Swapping side chains on a minibinder for EspC

The starting design is a 68-residue minibinder whose two helices lie against a largely helical face of its target, the excreted virulence factor EspC from Saccharopolyspora. Every structure and outcome described here is computed, and none has been measured in an experiment.

Target sequence: MASEENDLVAADIEALKKGGVDLTRIAETANSIYADLAHDCNAFAIEGDDDIAKTLRSKYEPGEKDGLEFLRMLGLSIGTDGEKVVDVGKTFDDMNSTANSEVTRGGRKA

Starting binder: SKKEAERFLKFFKRLRAFLKELAELLRKYIKKNDSDNKKIFEAVDSLEKQIKKYTEKIEALEEELKNN

In silico complex, binder last:
Amino acid sequence: MASEENDLVAADIEALKKGGVDLTRIAETANSIYADLAHDCNAFAIEGDDDIAKTLRSKYEPGEKDGLEFLRMLGLSIGTDGEKVVDVGKTFDDMNSTANSEVTRGGRKA
Amino acid sequence: SKKEAERFLKFFKRLRAFLKELAELLRKYIKKNDSDNKKIFEAVDSLEKQIKKYTEKIEALEEELKNN
């Protein structure tokens, strides 16, 4: 439930480990759409605060926030290492190995 | 409020269009890479589930606009 968007992002990261190409464009597109949609939300100031507007926001704002969060996370997950997208799995494994070594090393002897 | 409903509708339609294009792009990678297609297929399946969720929101908003 709370991991619905997180599951999608996790699946996309694993696909990146195997797919490789066009991931920079995917991130750029997600970032561009995020910027446009977030800007539209800010530019359209809500003047009225009647009960109908409040009801619509209660119904649909959570889905809007979920969508914005997905776009942001996808852009961050891919665009930060766009050129290294082919080696994302290798980088991911290296991070786990390094962290495990530091923890194990620190706990071994005191 | 009609403007608020139209704003949400515009947002969800644009997001759904992106999810559809992303799923299509990932399907192209499935054809190119045999050995690891399982995870790409799972990503596509997840995207299609999200597309369905946003389609339901679009339909609900369109229904509300007809009644208002």
């Amino acid at each position: 439930m709370a991991s619905e968007e997180n599951d999608l992002v996790a699946a996309d990261i694993e696909a990146l480990k195997k797919g490789g190409v066009d991931l920079t464009r995917i991130a750029e597109t997600a970032n561009s759409i995020y910027a446009d949609l977030a800007h539209d939300c800010n530019a359209f100031a809500i003047e009225g605060d009647d009960d109908i507007a409040k009801t619509l926001r209660s119904k649909y704002e959570p889905g809007e926030k979920d969508g914005l969060e997905f776009l942001r996370m996808l852009g961050l997950s891919i665009g930060t290492d766009g050129e290294k997208v082919v080696d994302v799995g290798k980088t991911f494994d290296d991070m786990n190995s390094t962290a495990n070594s530091e923890v194990t090393r620190g706990g071994r002897k005191a | 409020s009609k403007k608020e409903a139209e704003r949400f509708l515009k947002f969800f339609k644009r997001l759904r269009a992106f999810l559809k294009e992303l799923a299509e792009l990932l399907r192209k990678y499935i054809k190119k890479n045999d050995s690891d297609n399982k995870k790409i297929f799972e990503a596509v399946d997840s995207l299609e589930k999200q597309i369905k969720k946003y389609t339901e929101k679009i339909e609900a908003l369109e229904e509300e606009l007809k009644n208002n």

The binder's first helix makes most of the contacts. Near its start, F8 and F12 lie against target Y60 and E64, while F11 reaches target L37 and L68. Farther along, L15, F18 and L19 cover a hydrophobic stretch that includes target I33, F70 and L71. From the second helix, Y54 hydrogen bonds to the target backbone, and binder L61 and E64 meet target Y60. Each mutant is made from, and compared with, the best design so far, called the template.

Once F12M and K53M are made, the binder is predicted to grip the target more loosely than the template does. Binder F12 spans target Y60, G63 and E64, whereas methionine keeps only Y60. Position 53, on the second helix, has no stable contact in either form. The binder also shifts, and its E4 loses a salt bridge to target R57. A flat ring may cover the surface beside a glycine better than a flexible chain does, though the two swaps are not tested apart.

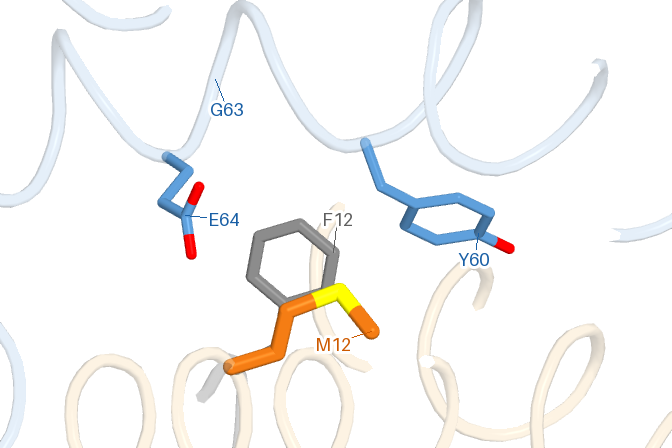
F12M beside target Y60, G63 and E64, with the old side chain gray, the new one orange and target residues blue. The close-ups each come from a single predicted structure, whose polar contacts are dashed; some don't hold up in repeat predictions, and the text doesn't count them.

Next come F11K and D36Y, and the predicted verdict is a large loss. The mutant has no reliable placement on the target. In the template, F11 sits among target L37, E64, G67 and L68, while binder D36 is in a loop with no lasting contact. The likelier cause is the lysine, since burying a charge among leucines means stripping away its water.

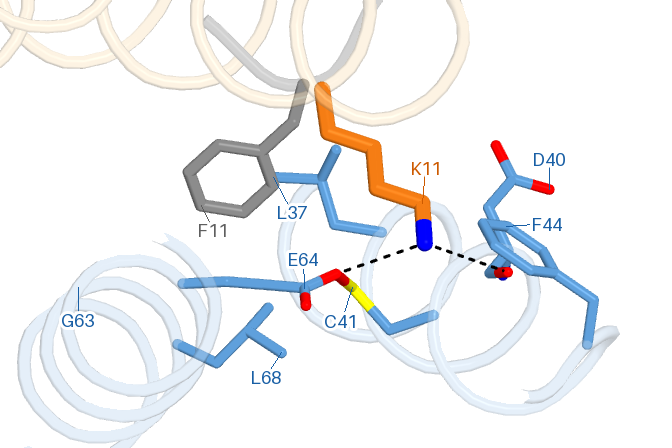
F11K among target L37, D40, E64 and L68.

The mutant under evaluation now is R14D with D36I, and it is predicted to bind about as tightly as the template. Binder R14, on the first helix, gives up its salt bridge to target D36. In a shifted pose, the aspartate meets target V9, and binder E21 reaches target I13 and K17. The loop isoleucine finds no steady partner. Either the bridge matters little or the new contacts offset its loss. Neither swap is kept.

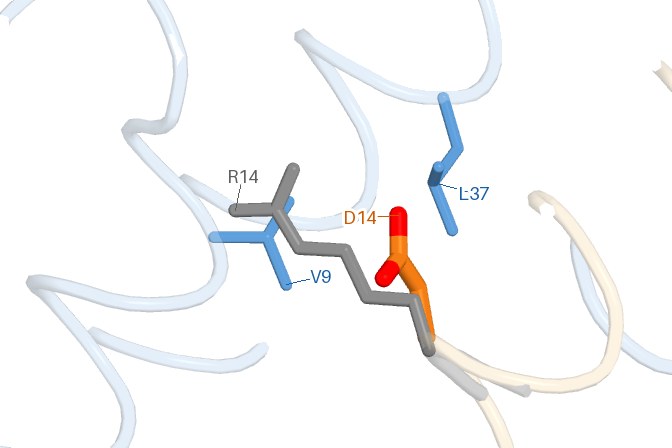
R14D near target V9 and L37, with the old binder laid onto the new pose.

Against this target, the mutant carrying F12Q, F18W and L61V is predicted to be a far worse binder than the template. Its position is too uncertain for new contacts to be read. Binder F12 and L61 both ordinarily touch target Y60, so a polar glutamine and a shorter valine may leave that ring poorly covered. Tryptophan may also be too bulky where F18 fits among target T29, A30, I33, L71 and L74.

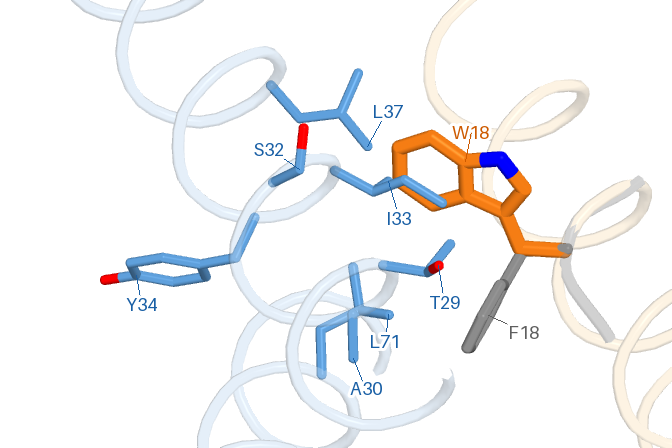
F18W near target T29, A30, I33 and L71, with the mutant laid onto the template's pose.

The read on F12M with Y29W is a large predicted loss in affinity, and no clear binding arrangement emerges. Binder Y29, late in the first helix, rests on target G19 and V21, where a larger ring might not fit. F12M has now appeared in two weaker mutants. The steeper fall here suggests that tryptophan adds a cost of its own.

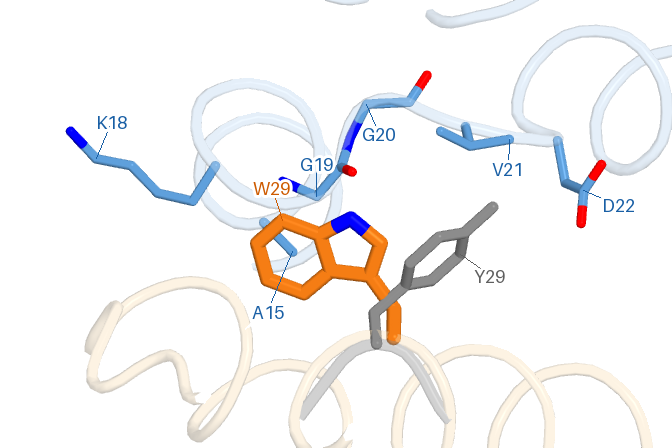
Y29W near target G19, V21 and D22, with the mutant laid onto the template's pose.

With F11Y, K57A and L61I in place, predicted binding falls sharply, and the binder cannot be placed with confidence. Binder K57 only grazes target Y60 and G63, so it has little contact to lose. Tyrosine at 11 would bring a hydroxyl near target L37 and L68, and isoleucine at 61 changes the shape offered to target Y60. These modest chemical changes could disturb a close fit, but their effects cannot be separated.

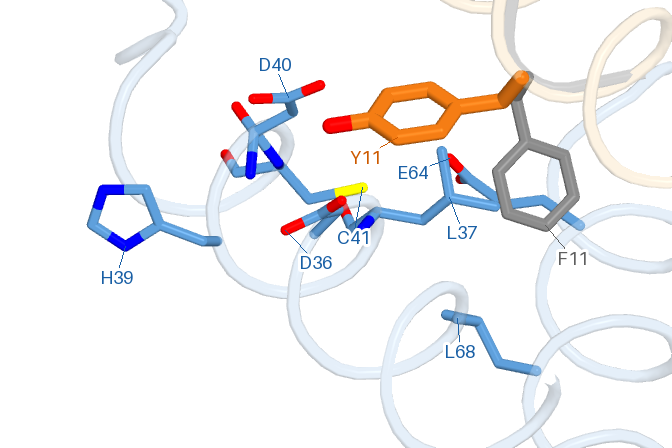
F11Y near target L37, D40, E64 and L68, with the mutant laid onto the template's pose.

Once Y29S and L61F are made, the binder is expected to hold the target far more loosely, with no dependable pose. The swaps affect opposite ends of the interface. Serine removes the ring that lies on target G19 and V21, while phenylalanine adds bulk beside target Y60. Both replacements for binder Y29 have fared badly, which hints that tyrosine suits the site, although neither came alone.

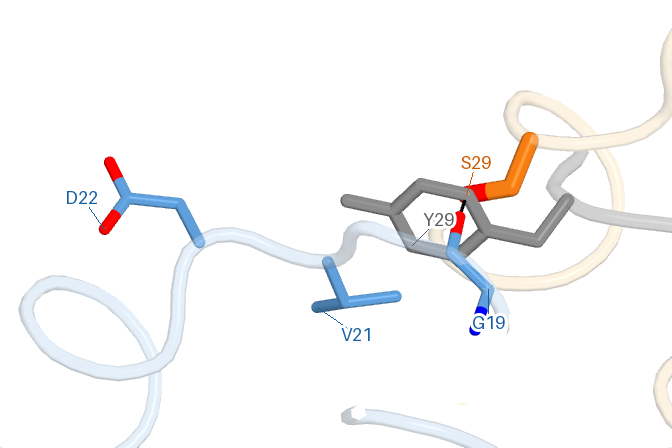
Y29S beside target G19, V21 and D22.

For L15F with F18Y, the predicted verdict is a gain. Both sit in the middle of the first helix. Where leucine touched only target L71, F15 also reaches target L37 and G67. Y18 leaves target T29, A30, L71 and L74, lies against target V9, I13, I33 and L37, and hydrogen bonds to target D36. The whole binder shifts, and its R7 gains a hydrogen bond to the backbone of target C41. Plausibly, the larger residue at 15 fills hydrophobic space while the new hydroxyl draws the ring at 18 toward a polar partner. This mutant becomes the template.

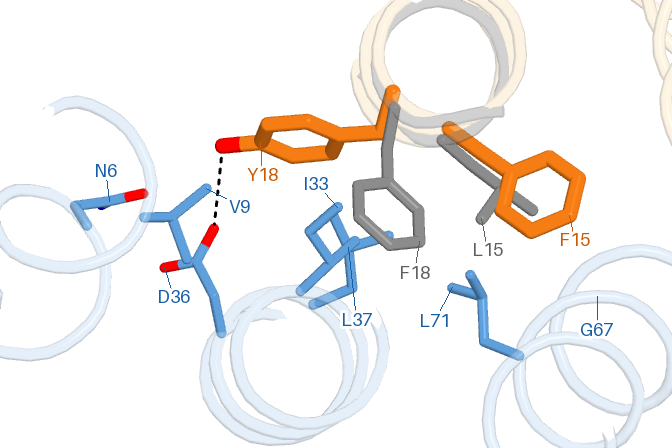
L15F and F18Y among target I33, D36, L37, G67 and L71, with the old binder laid onto the new pose.

It is L19M with N37D that comes next, and the result is modelled as about as tight a binder as the template. Methionine keeps leucine's contact with target F70 and adds target L71, while binder F12 loses touch with target E64. In the binder's loop, position 37 gives up a faint contact with target G82. Position 19 seems to accept either hydrophobic chain, and the template stays as it is.

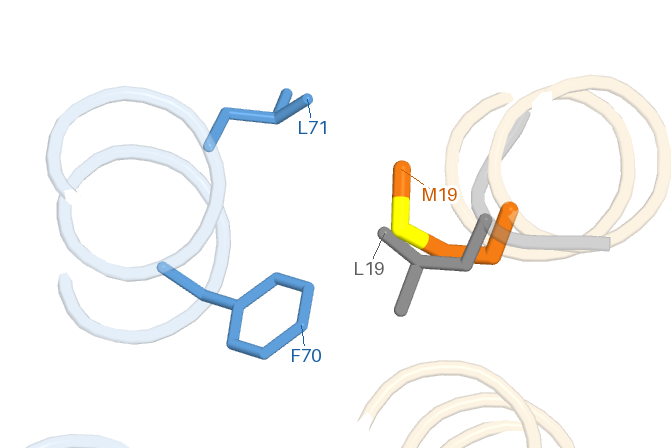
L19M beside target F70 and L71.

As a partner for the target, the mutant with Y18F and Y54R is predicted to be far worse than the template. Without its hydroxyl, residue 18 loses the bond to target D36 and returns to its earlier site around target A30 and L74 as the pose shifts. Arginine at 54 loses tyrosine's hydrogen bonds to the backbone of target G63 and G67, and merely brushes target N96. The ring's return supports the idea that the hydroxyl steers it, but either tyrosine could account for the loss.

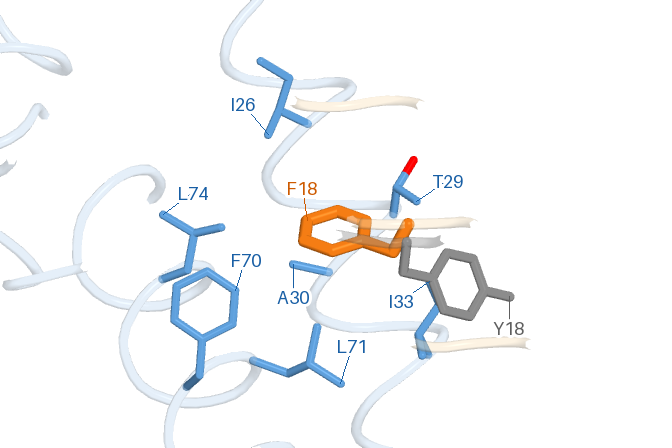
Y18F among target T29, A30, I33, L71 and L74.

The read on S1Q, R7G and L26A is a steep drop in computed affinity. Glutamine at the binder's tip settles on target I52, but the other swaps remove a good deal. R7 had bonded to the backbone of target C41, lain against target F44 and I46, and paired with target E64, and glycine keeps almost none of this. Alanine at 26 loses target I78 and scarcely reaches target I26. Glycine also tends to destabilize helices, which may add to the cost.

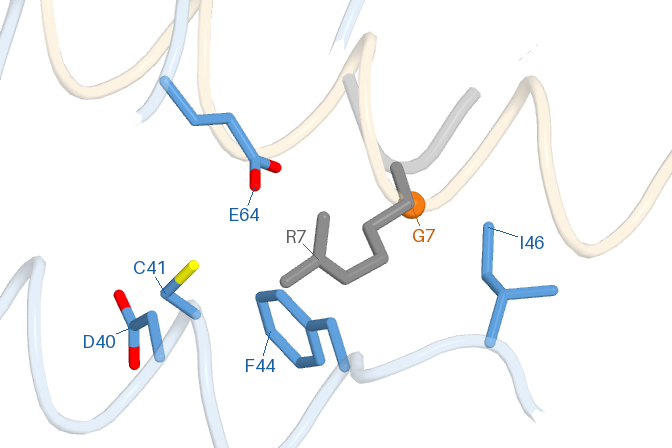
R7G near target C41, F44, I46 and E64.

With L47K, K57E and L61F in place, expected binding falls a long way, and the mutant finds no well-defined seat. All three are on the second helix. L47 lies on target F70 and L74, an oily patch poorly suited to lysine. K57E reverses a charge at the edge of the interface, and L61F again enlarges the neighbor of target Y60. The lysine is a reasonable suspect, though an unproven one.

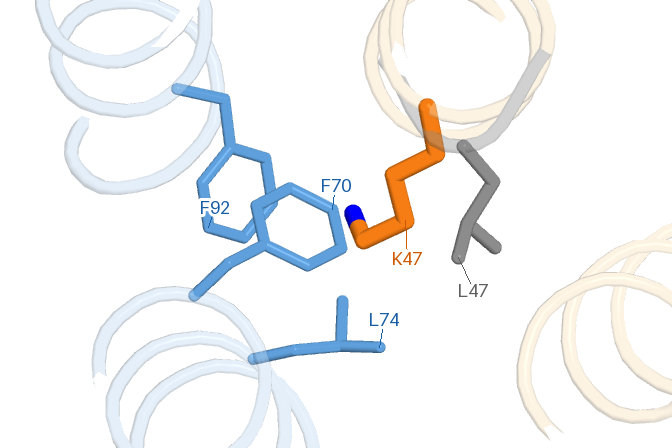
L47K near target F70, L74 and F92, with the mutant laid onto the template's pose.

Once F8Y, F11M and L47T are made, the binder is predicted to grip more tightly than the template. Y8 stays against target L56, Y60 and E64 and also touches target I46. M11 leaves target L37, C41, E64 and L68 for target D40, and binder F15 spreads onto target C41, E64 and L68. T47 keeps target F70 but lets go of target L74. Perhaps the flexible methionine makes room for F15 to settle, though the contacts do not show which swap helps. All three are carried forward.

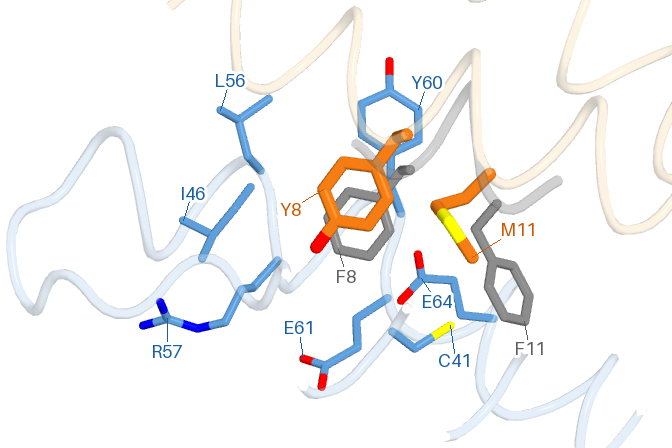
F8Y and F11M near target C41, I46, L56, Y60 and E64.

On Y8A, S46A and L61Y, the computed verdict is a loss. Alanine at 8 keeps target Y60 but no longer reaches target I46, L56 or E64. Binder position 46 touches target F70 either way, and Y61 adds target K59 to its contact with target Y60. Removing the ring at 8 is the simplest explanation, although no mutant that replaces binder L61 has done well.

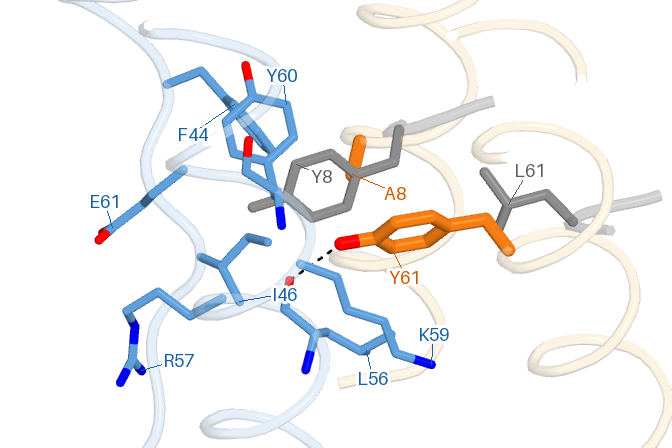
Y8A and L61Y near target I46, L56, K59 and Y60.

The pair evaluated next is M11L with L22G, which gives a far looser predicted binder whose placement is unresolved. In the template, M11 touches target D40, and L22 lies on target A30 and I33. Glycine removes that hydrophobic contact and may loosen the first helix. Branched leucine may also adapt less readily than methionine at 11.

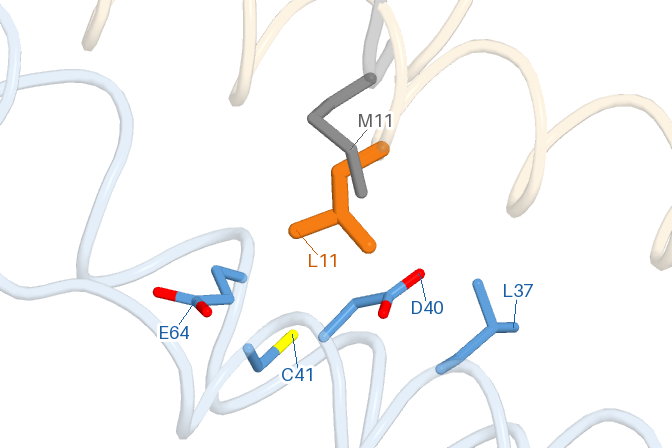
M11L beside target L37, D40, C41 and E64.

Toward this target, the mutant with R7H and N33H is predicted to be a better binder than the template. H7 stays on target F44 and replaces the salt bridge to target E64 with a hydrogen bond, while giving up the bond to target C41. At the other end of the first helix, N33 only skimmed target V21, whereas H33 lies against target K18 and G19 and hydrogen bonds to target D22. Histidine offers both a flat face and polar nitrogens, which may suit these mixed surfaces. Both swaps are kept, and neither can be credited alone.

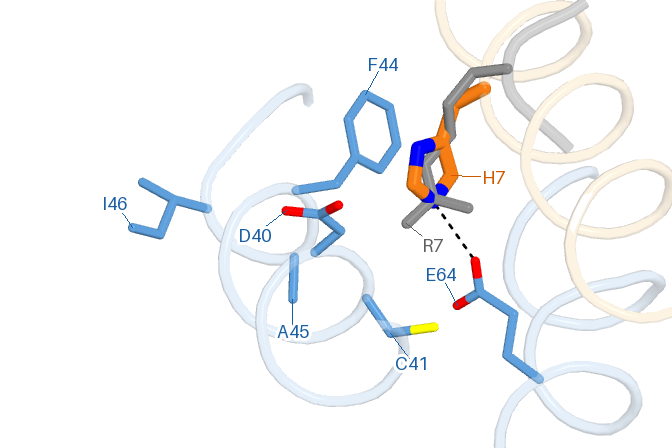
R7H near target C41, F44 and E64.

That mutant is the best design overall and is predicted to bind far better than the start, in a confidently modelled pose. It carries R7H, F8Y, F11M, L15F, F18Y, N33H and L47T.

Final binder: SKKEAEHYLKMFKRFRAYLKELAELLRKYIKKHDSDNKKIFEAVDSTEKQIKKYTEKIEALEEELKNN

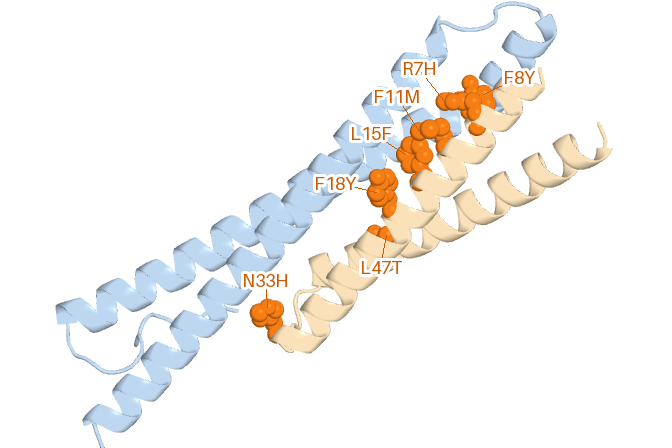
The final complex, with the target pale blue, the binder pale orange and side chains that differ from the start as orange spheres.

The predictions favor a continuous stripe of aromatic and hydrophobic side chains along the binder's first helix. That means rings at 8 and 12 around target Y60, phenylalanine at 15 against target L37, L68 and L71, and flexible methionine beside it at 11. Leucine or methionine serves at 19, followed by leucines at 22 and 26 and tyrosine at 29. The favored designs also place hydrogen-bonding groups along this stripe, with H7 at target E64, Y18 at target D36 and H33 at target D22. On the second helix, they keep Y54 against the backbone of target G63 and G67, leucine at 61 beside target Y60, and an uncharged residue at 47 on target F70.

Because the swaps come in groups, the cautions are inferences too. The predictions disfavor lysine at binder positions 11 and 47, glycine at 7 and 22, and loss of the rings at 8, 12, 29 and 54. They give no support to tryptophan at 18 or 29, so bulk seems useful only where the target has room for it.